The starting design is a 64-residue minibinder with three helices, and it has no reliably predicted position on its target, a bacterial HD-GYP domain-containing protein. Every structure and binding effect described here is computed rather than measured.

Target sequence: MILKRPQKPKRVSLKGAVQINRNSYFVYADEGGKMFLKNGNDERLQKAVVKNMIALNPAISGLLKKYKIKPSIDTKTLKELTGGHMNETCNVAMGVYSSLSEAMRMEVDKGKIKEASMLHDLGKVLIPSKILNKPAKLNVKEREIMNIHSTLGYELLKTQNISAETLELIKYHHQNLKHTGYPELEESIYPSDIGVQIISISDKYSALRETRVYRRKLSRVEALLILYREVREGKIHPEVYNALVSYVTKTGI

Starting design: MPDKNAERIVKLAALELMEDEGLTAEQALEKVLRTVKGSKEPDNMKLYRVGKEVLKEVEERLAQ

Predicted structure:
């Protein structure tokens, strides 16, 4: 994704566009950060272009082969991600950011937090539907497959006009301060601990607040207390947690 | 758990009870306190102590 802006056209303000090959399509984010594919609203063409991105990226092909995942893009999953969870995580992440001290806000880039939160789960379009939508807890093997979504998202987006910092936030948004999350950190790449923490805590809070087929949504207090256990374990930054608590109590989300 | 966060969590829990069960602020805080009373969990012990302070403040404001 060459998320190239349409240069020179007098179009409405769209963030990023991609021309991948002769049968090009464009991935857009609107002003609210909602993502969609454009080359007509033809889902068949959208699938074809994303399939080509997979074929041209050896790291994606290698991961799919390693885990025996048949290459496939689920456009229903893409619509659900862009129409719901990633937007909600972004709203929480921006609230957490705004509720941090000035000193801590200076350690991260607001725009990159917004961008990463809107894109963090894109890699789930490559996860098999039977795992992604399983109405029960995942077993060990299924969790290993699910856990690659952050690396897949990174790989899907790294050819696009997206900063390395945003890509690293996307790749590592399931890491924690003890570095016991996933994927393992590479020695040559050091994502912002505060940036990762903002996105991670916002993703977890949003997930805990969601109604699921197999689980009722948790109350705000229940979600905050579950997350506080990770603060005690040294996995969540206390000041990022404090910012979340402040934002939730102020806004009622 | 810092006292500031315990205060916020107690107040949020009370607000949830007021919203969901139609309780007054005093009734909701009393129910929050009963829920955590006697708990051995350190965070719940903090919520209990801080929650008593919040309830006292509410009672004082209502007495005015």
């Amino acid at each position: 994704m060459i998320l190239k802006r349409p240069q020179k056209p007098k179009r409405v303000s769209l963030k990023g566009a991609v021309q991948i090959n002769r049968n090009s399509y464009f991935v857009y984010a609107d002003e609210g950060g909602k993502m969609f594919l454009k080359n007509g609203n033809d889902e068949r063409l959208q699938k074809a272009v994303v399939k080509n991105m997979i074929a041209l990226n050896p790291a994606i092909s290698g991961l799919l082969k390693k885990y025996k995942i048949k290459p496939s893009i689920d456009t229903k999953t893409l619509k659900e991600l862009t129409g719901g969870h990633m937007n909600e995580t972004c709203n929480v992440a921006m609230g957490v950011y705004s509720s941090l001290s000035e000193a801590m806000r200076m350690e991260v880039d607001k725009g990159k937090i917004k961008e990463a939160s809107m894109l963090h789960d894109l890699g789930k379009v490559l996860i098999p539907s039977k795992i992604l939508n399983k109405p029960a807890k995942l077993n060990v093997k299924e969790r290993e497959i699910m856990n690659i979504h952050s690396t897949l998202g990174y790989e899907l987006l790294k050819t696009q006009n997206i900063s390395a910092e945003t890509l690293e936030l996307i790749k590592y948004h399931h890491q924690n301060l003890k570095h016991t999350g996933y994927p393992e950190l590479e020695e040559s790449i050091y994502p912002s601990d505060i940036g990762v923490q903002i996105i991670s805590i916002s993703d977890k809070y949003s997930a805990l607040r969601e109604t699921r087929v197999y689980r009722r949504k948790l109350s705000r207090v229940e979600a905050l207390l579950i997350l506080y256990r990770e603060v005690r374990e040294g996995k969540i930054h206390p000041e990022v947690y404090n910012a979340l608590v402040s934002y939730v109590t102020k806004t009622g989300i | 758990m810092p006292d500031k966060n315990a205060e916020r969590i107690v107040k949020l829990a009370a607000l949830e009870l007021m919203e969901d069960e139609g309780l007054t602020a005093e009734q909701a805080l009393e129910k929050v306190l009963r829920t955590v009373k006697g708990s051995k969990e350190p965070d719940n012990m903090k919520l209990y102590r801080v929650g008593k302070e919040v309830l006292k403040e509410v009672e004082e404001r209502l007495a005015q």

Each round mutates the reference, meaning the best design so far, and is compared with it.

Round 1 makes the A25E mutation in binder helix 2, which is predicted to boost affinity greatly. A methyl group gives way to a longer, negatively charged side chain, yet E25 holds no consistent contact with the target. With no dependable starting pose for comparison, the contacts cannot explain the gain. This variant becomes the reference.

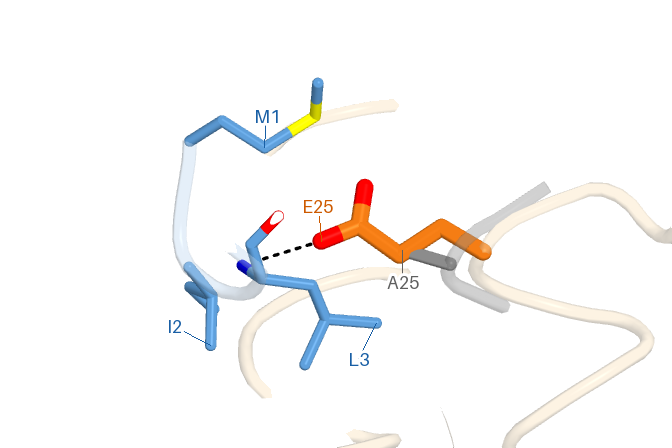
A25E with target M1, I2 and L3, showing the old side chain in gray, the new one in orange and target residues in blue. Dashes in these pictures mark polar contacts in a single prediction; some don't hold up in repeat predictions, and the text doesn't count them.

Under M1L, at the binder's N-terminus, predicted binding in round 2 is much worse. Leucine rests against target Y228 and keeps the backbone hydrogen bond to it, as methionine does. The losses lie elsewhere: binder N5 and E16 stop packing against target N242 and V221, respectively, and binder D43 loses its hydrogen bond to target Y228. The branched side chain may seat the binder differently. Methionine stays.

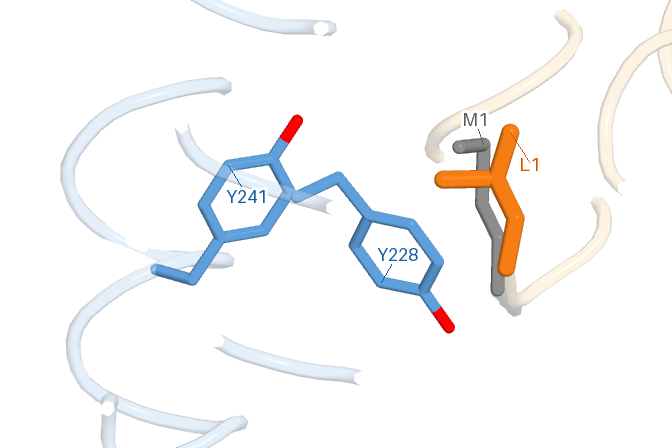
M1L beside target Y228 and Y241.

After round 3 pairs A13W in helix 1 with D43V in helix 3, the binder is expected to bind tighter. W13 touches target V221, as the alanine does. V43 gives up the aspartate's hydrogen bond to target Y228 but still lies against that residue, a reasonable place for a nonpolar group. Binder E25 gains a hydrogen bond to the backbone of target I2, and binder L47 meets target L225, while salt bridges from binder E19 to target R220 and binder E41 to target R229 disappear. Nonpolar contact may outweigh the lost polar pairs, though neither mutation can be credited alone. Both are carried forward.

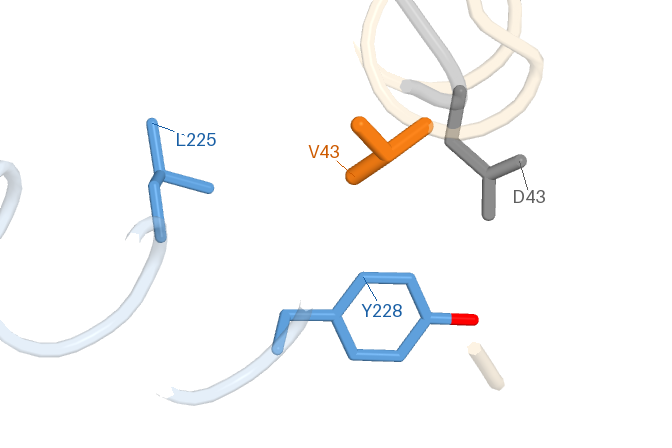
D43V with target L225 and Y228.

Round 4 introduces V43K, a mutation predicted to compromise affinity severely. The valine's contact with target Y228 goes, lysine finds no stable partner, and binder L47 leaves target L225. Binder W13 reaches L225, and binder E41 forms salt bridges with target R229 and R232, but these do not compensate. A positive charge seems poorly suited to a largely nonpolar patch bordered by arginines. The reference keeps V43.

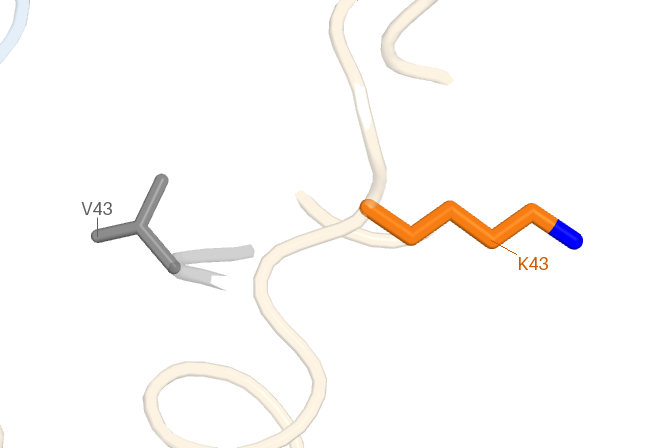
V43K, with the previous binder overlaid on the new pose and no target residue near enough to draw.

Under L47W and E57Y, both in helix 3, modelled binding in round 5 is much worse. W47 extends the leucine's contact with target L225 to Y228, while Y57 loses the glutamate's contact with target I2. The binder shifts, bringing its M1 to target Y241 and its W13 to target L225, but separating its K11 and L15 from target L3 and its E25 from target M1. Either aromatic ring could be responsible, and neither is kept.

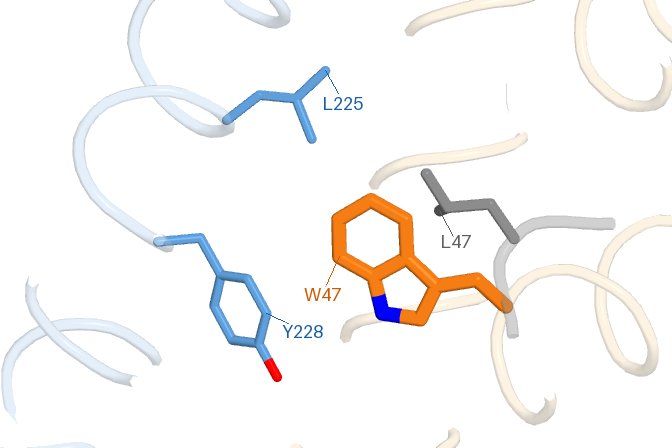
L47W beside target L225 and Y228.

After M18R in helix 1, the round 6 binder is predicted to bind about as before. The methionine touches target M1, whereas arginine has no lasting contact. Binder K11 and L15 also release target L3, and binder E25 releases target M1. In exchange, binder E16 hydrogen-bonds to the backbone of target V221 and binder E19 pairs with target R220, which may balance the losses. The reference is unchanged.

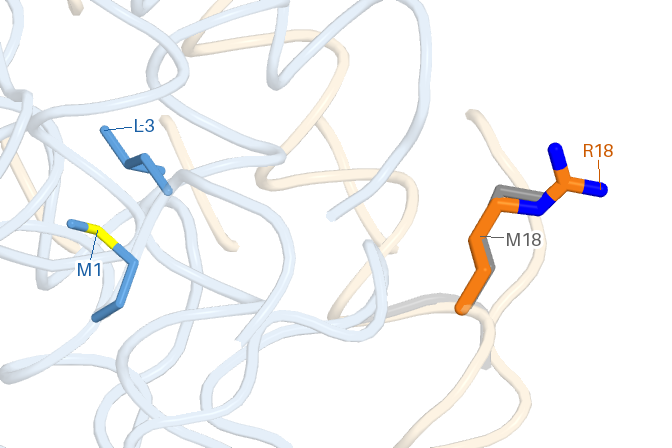
M18R with target M1 and L3.

In round 7, the K11L mutation in helix 1 sharply compromises computed affinity. Lysine lies against target L3, plausibly through the hydrocarbon part of its long side chain. Leucine is more hydrophobic but shorter, and does not maintain that contact. Binder L15 also leaves L3, and binder E25 loses both its packing with target M1 and its hydrogen bond to target I2. Reach may matter more than hydrophobicity here, and K11 stays.

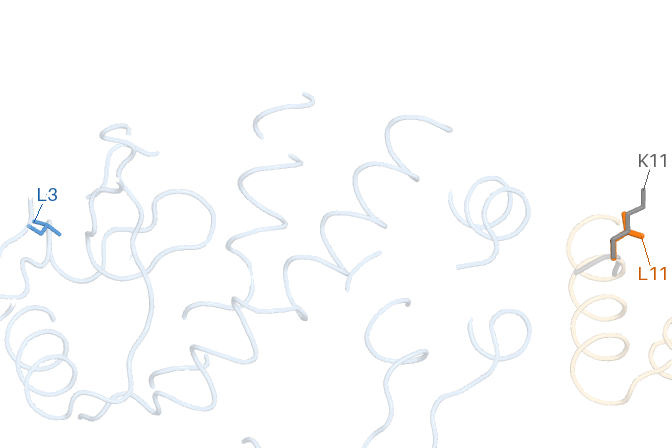
K11L and target L3.

Under L47Y in helix 3, round 8 gives much worse predicted binding. Tyrosine still touches target L225, and binder W13 joins it there, but binder M1 loses its packing and backbone hydrogen bond with target Y228. This round isolates an aromatic substitution at position 47 and suggests that a ring here disturbs the fit around Y228. The same could contribute to the round 5 result. Leucine is retained.

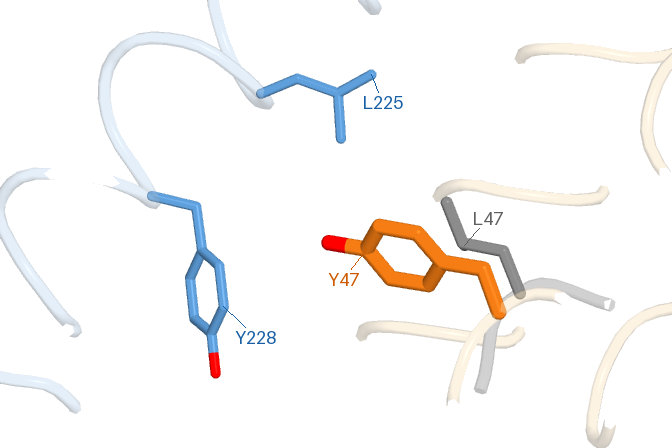
L47Y with target L225 and Y228.

After R8N in helix 1, the round 9 binder is expected to bind more loosely. Arginine stretches across target V245, S246 and T249, while the shorter asparagine reaches only T249. Binder E57 also loses contact with target I2. Since R8 shows no salt bridge with the target, its value probably lies in the helical surface it covers. The reference keeps it.

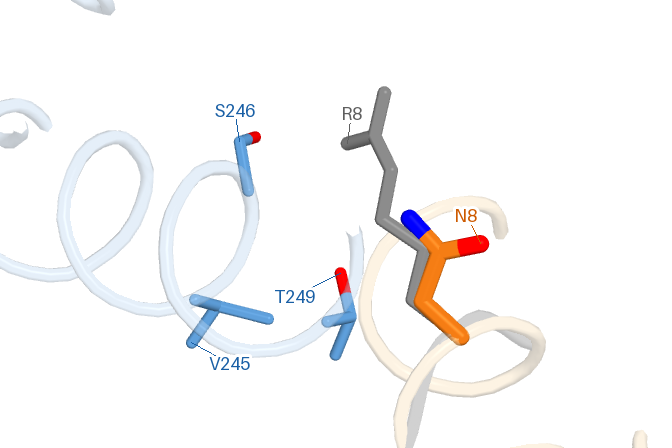
R8N alongside target V245, S246 and T249.

Round 10 makes the P2R mutation in the binder's N-terminal loop, at a large cost in predicted affinity. Proline sits against target N242, but arginine settles on no target residue, and neighbouring binder M1 loses its packing and hydrogen bond with target Y228. A new salt bridge from binder E41 to target R229 does not make up for this. Proline restricts the backbone and may hold the terminus in position, and it stays.

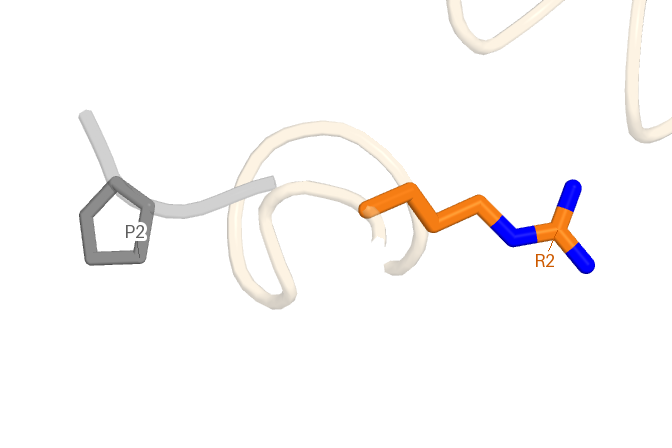
P2R, with the previous binder superimposed on the new pose and no target residue within drawing distance.

Under N5T in helix 1, predicted binding in round 11 is better. Threonine preserves the hydrogen bond to target N242 and the contact with target V245, although it no longer packs against N242, and binder L47 leaves target L225. Its hydroxyl and methyl groups may suit adjacent polar and nonpolar partners, but the contacts alone do not account for the improvement. T5 enters the reference.

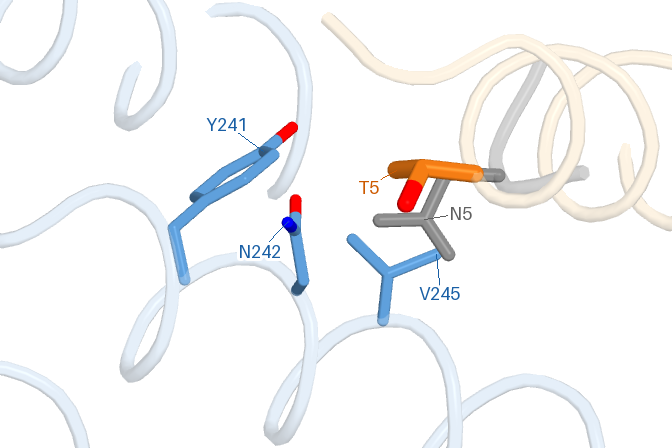
N5T with target Y241, N242 and V245.

After round 12 combines L15V in helix 1 with E25K in helix 2, the binder is modelled to bind much as before. In the current reference, binder L15 touches target R5, while binder E25 lies along target M1, I2 and L3 and hydrogen-bonds to the backbone of I2 and L3. Neither replacement holds a contact. Binder K11, M18 and E57 also part from target L3, M1 and I2, respectively, and binder E16 gains a hydrogen bond to target S219. The contacts leave it unclear why these losses cost so little. Neither mutation is kept.

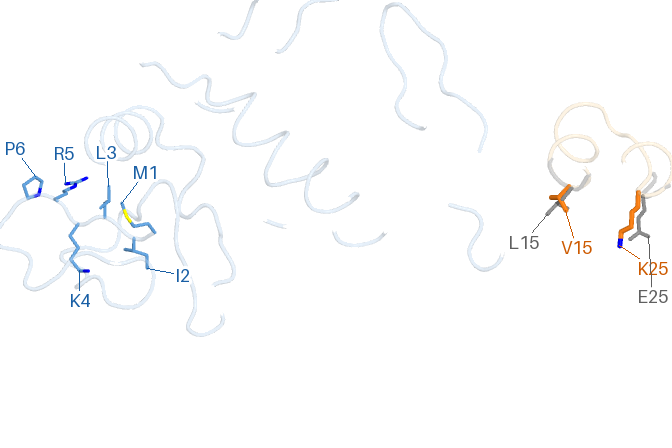
E25K and L15V with target residues M1 through P6.

In round 13, the L15K mutation is predicted to leave affinity roughly intact. Lysine drops the leucine's contact with target R5, binder K11 leaves target L3, and binder M18 and E25 leave target M1. Together with round 12, this suggests that position 15 is tolerant and that some packing along the target's N-terminal loop is dispensable. The reference stands.

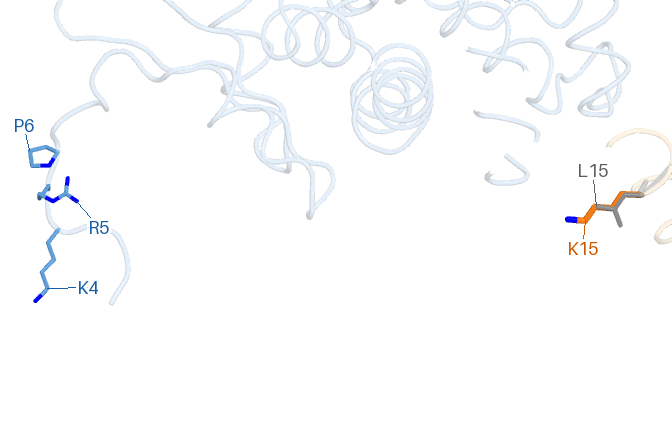
L15K beside target K4, R5 and P6.

Under E25M, computed binding in round 14 is worse. Methionine keeps neither the glutamate's hydrogen bonds to the target backbone nor its packing with target M1, I2 and L3, and binder K11, M18 and E57 lose their contacts with that loop. The same losses accompany E25K in round 12 without a penalty, so they cannot be the whole reason. Position 25 may prefer a charged side chain to a nonpolar one, although lysine is tested only alongside L15V. E25 stays.

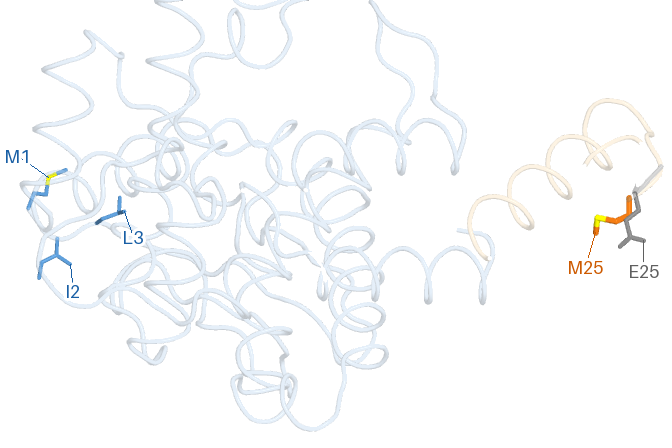
E25M with target M1, I2 and L3.

After I9W in helix 1 and V43M in helix 3, the round 15 binder is expected to bind far more loosely. Binder I9 touches target L225 and V245; W9 adds target V221 and L224 and a hydrogen bond to target Y241. M43 keeps the contact with target Y228 and adds L225, and binder E41 pairs with target R232. However, binder M1 loses its hydrogen bond to Y228, binder R8 leaves target V245, and binder K11 leaves target L3. The extra bulk may gain local contacts at the expense of the overall fit, but the two effects cannot be separated. Both mutations are dropped.

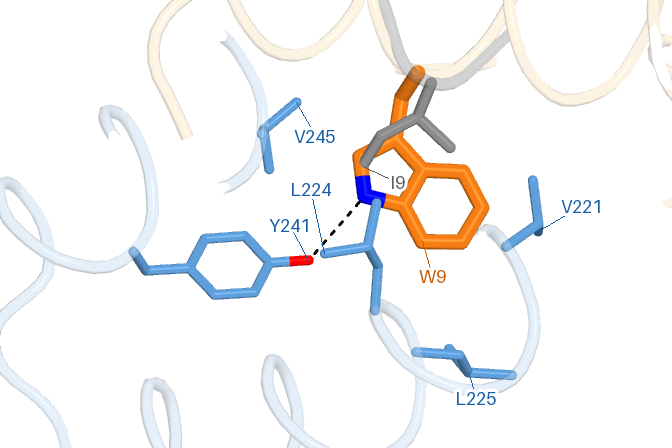
I9W among target V221, L224, L225, Y241 and V245.

Round 16 combines T5N in helix 1 with V58F in helix 3, and the pair compromises predicted affinity. N5 keeps the hydrogen bond to target N242 and the contact with V245, regains packing with N242, and binder L47 returns to target L225. F58 loses the valine's contact with target I2, binder E57 also leaves I2, and binder M18 and E25 leave target M1. The result agrees with the preference for threonine in round 11, though V58F may contribute. Neither is carried forward.

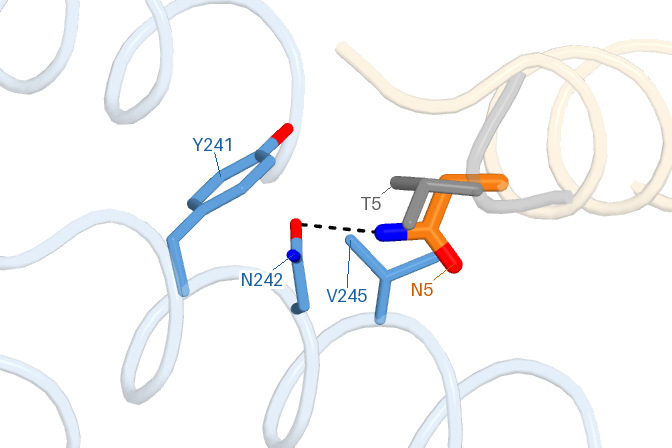
T5N with target Y241, N242 and V245.

The best design overall is the round 11 reference, carrying N5T, A13W, A25E and D43V. It is predicted to bind far better than the start, and its interface is modelled with confidence.

Final design: MPDKTAERIVKLWALELMEDEGLTEEQALEKVLRTVKGSKEPVNMKLYRVGKEVLKEVEERLAQ

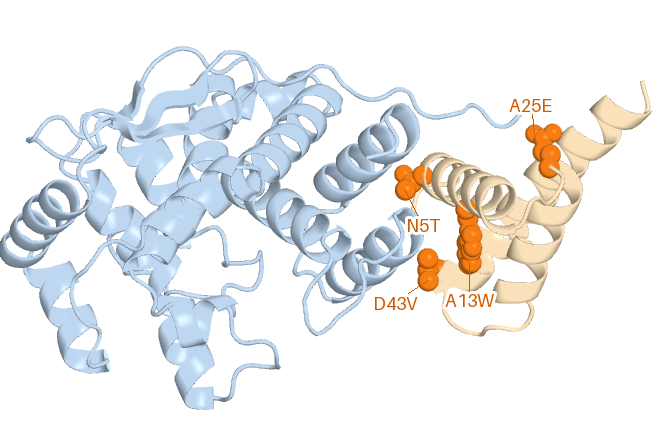
The whole final complex, with the target in pale blue, the binder in pale orange and side chains that differ from the start as orange spheres.

The predictions favor a binder that lays helix 1 across the target's helical surface, with its N-terminus held against target Y228 and N242. Methionine at binder position 1 and proline at 2 suit that arrangement, and every variant that loses the backbone hydrogen bond from binder M1 to Y228 fares much worse. Along helix 1, they favor threonine at 5 for target N242 and V245, a long arginine at 8 across target V245, S246 and T249, and lysine at 11 against target L3. The best design also places binder I9 against target L225 and V245, binder L12 and W13 on target V221, and binder E16 in a salt bridge with target R220, though none of these is tested alone. On helix 3, modest aliphatic side chains do best, with valine at 43 against target Y228 and leucine at 47.

Toward the target's N-terminal loop, the predictions favor glutamate at binder position 25 over alanine or methionine. Binder E57, V58 and R61 gather around target I2, while binder positions 15 and 18 tolerate the substitutions tried. The changes to avoid in the binder are leucine at 1 or 11, arginine at 2, asparagine at 8, lysine at 43, an aromatic ring at 47, and added bulk at 9 and 43 together. Extra salt bridges or wider local packing do not raise predicted affinity in variants that lose an existing hold on target Y228.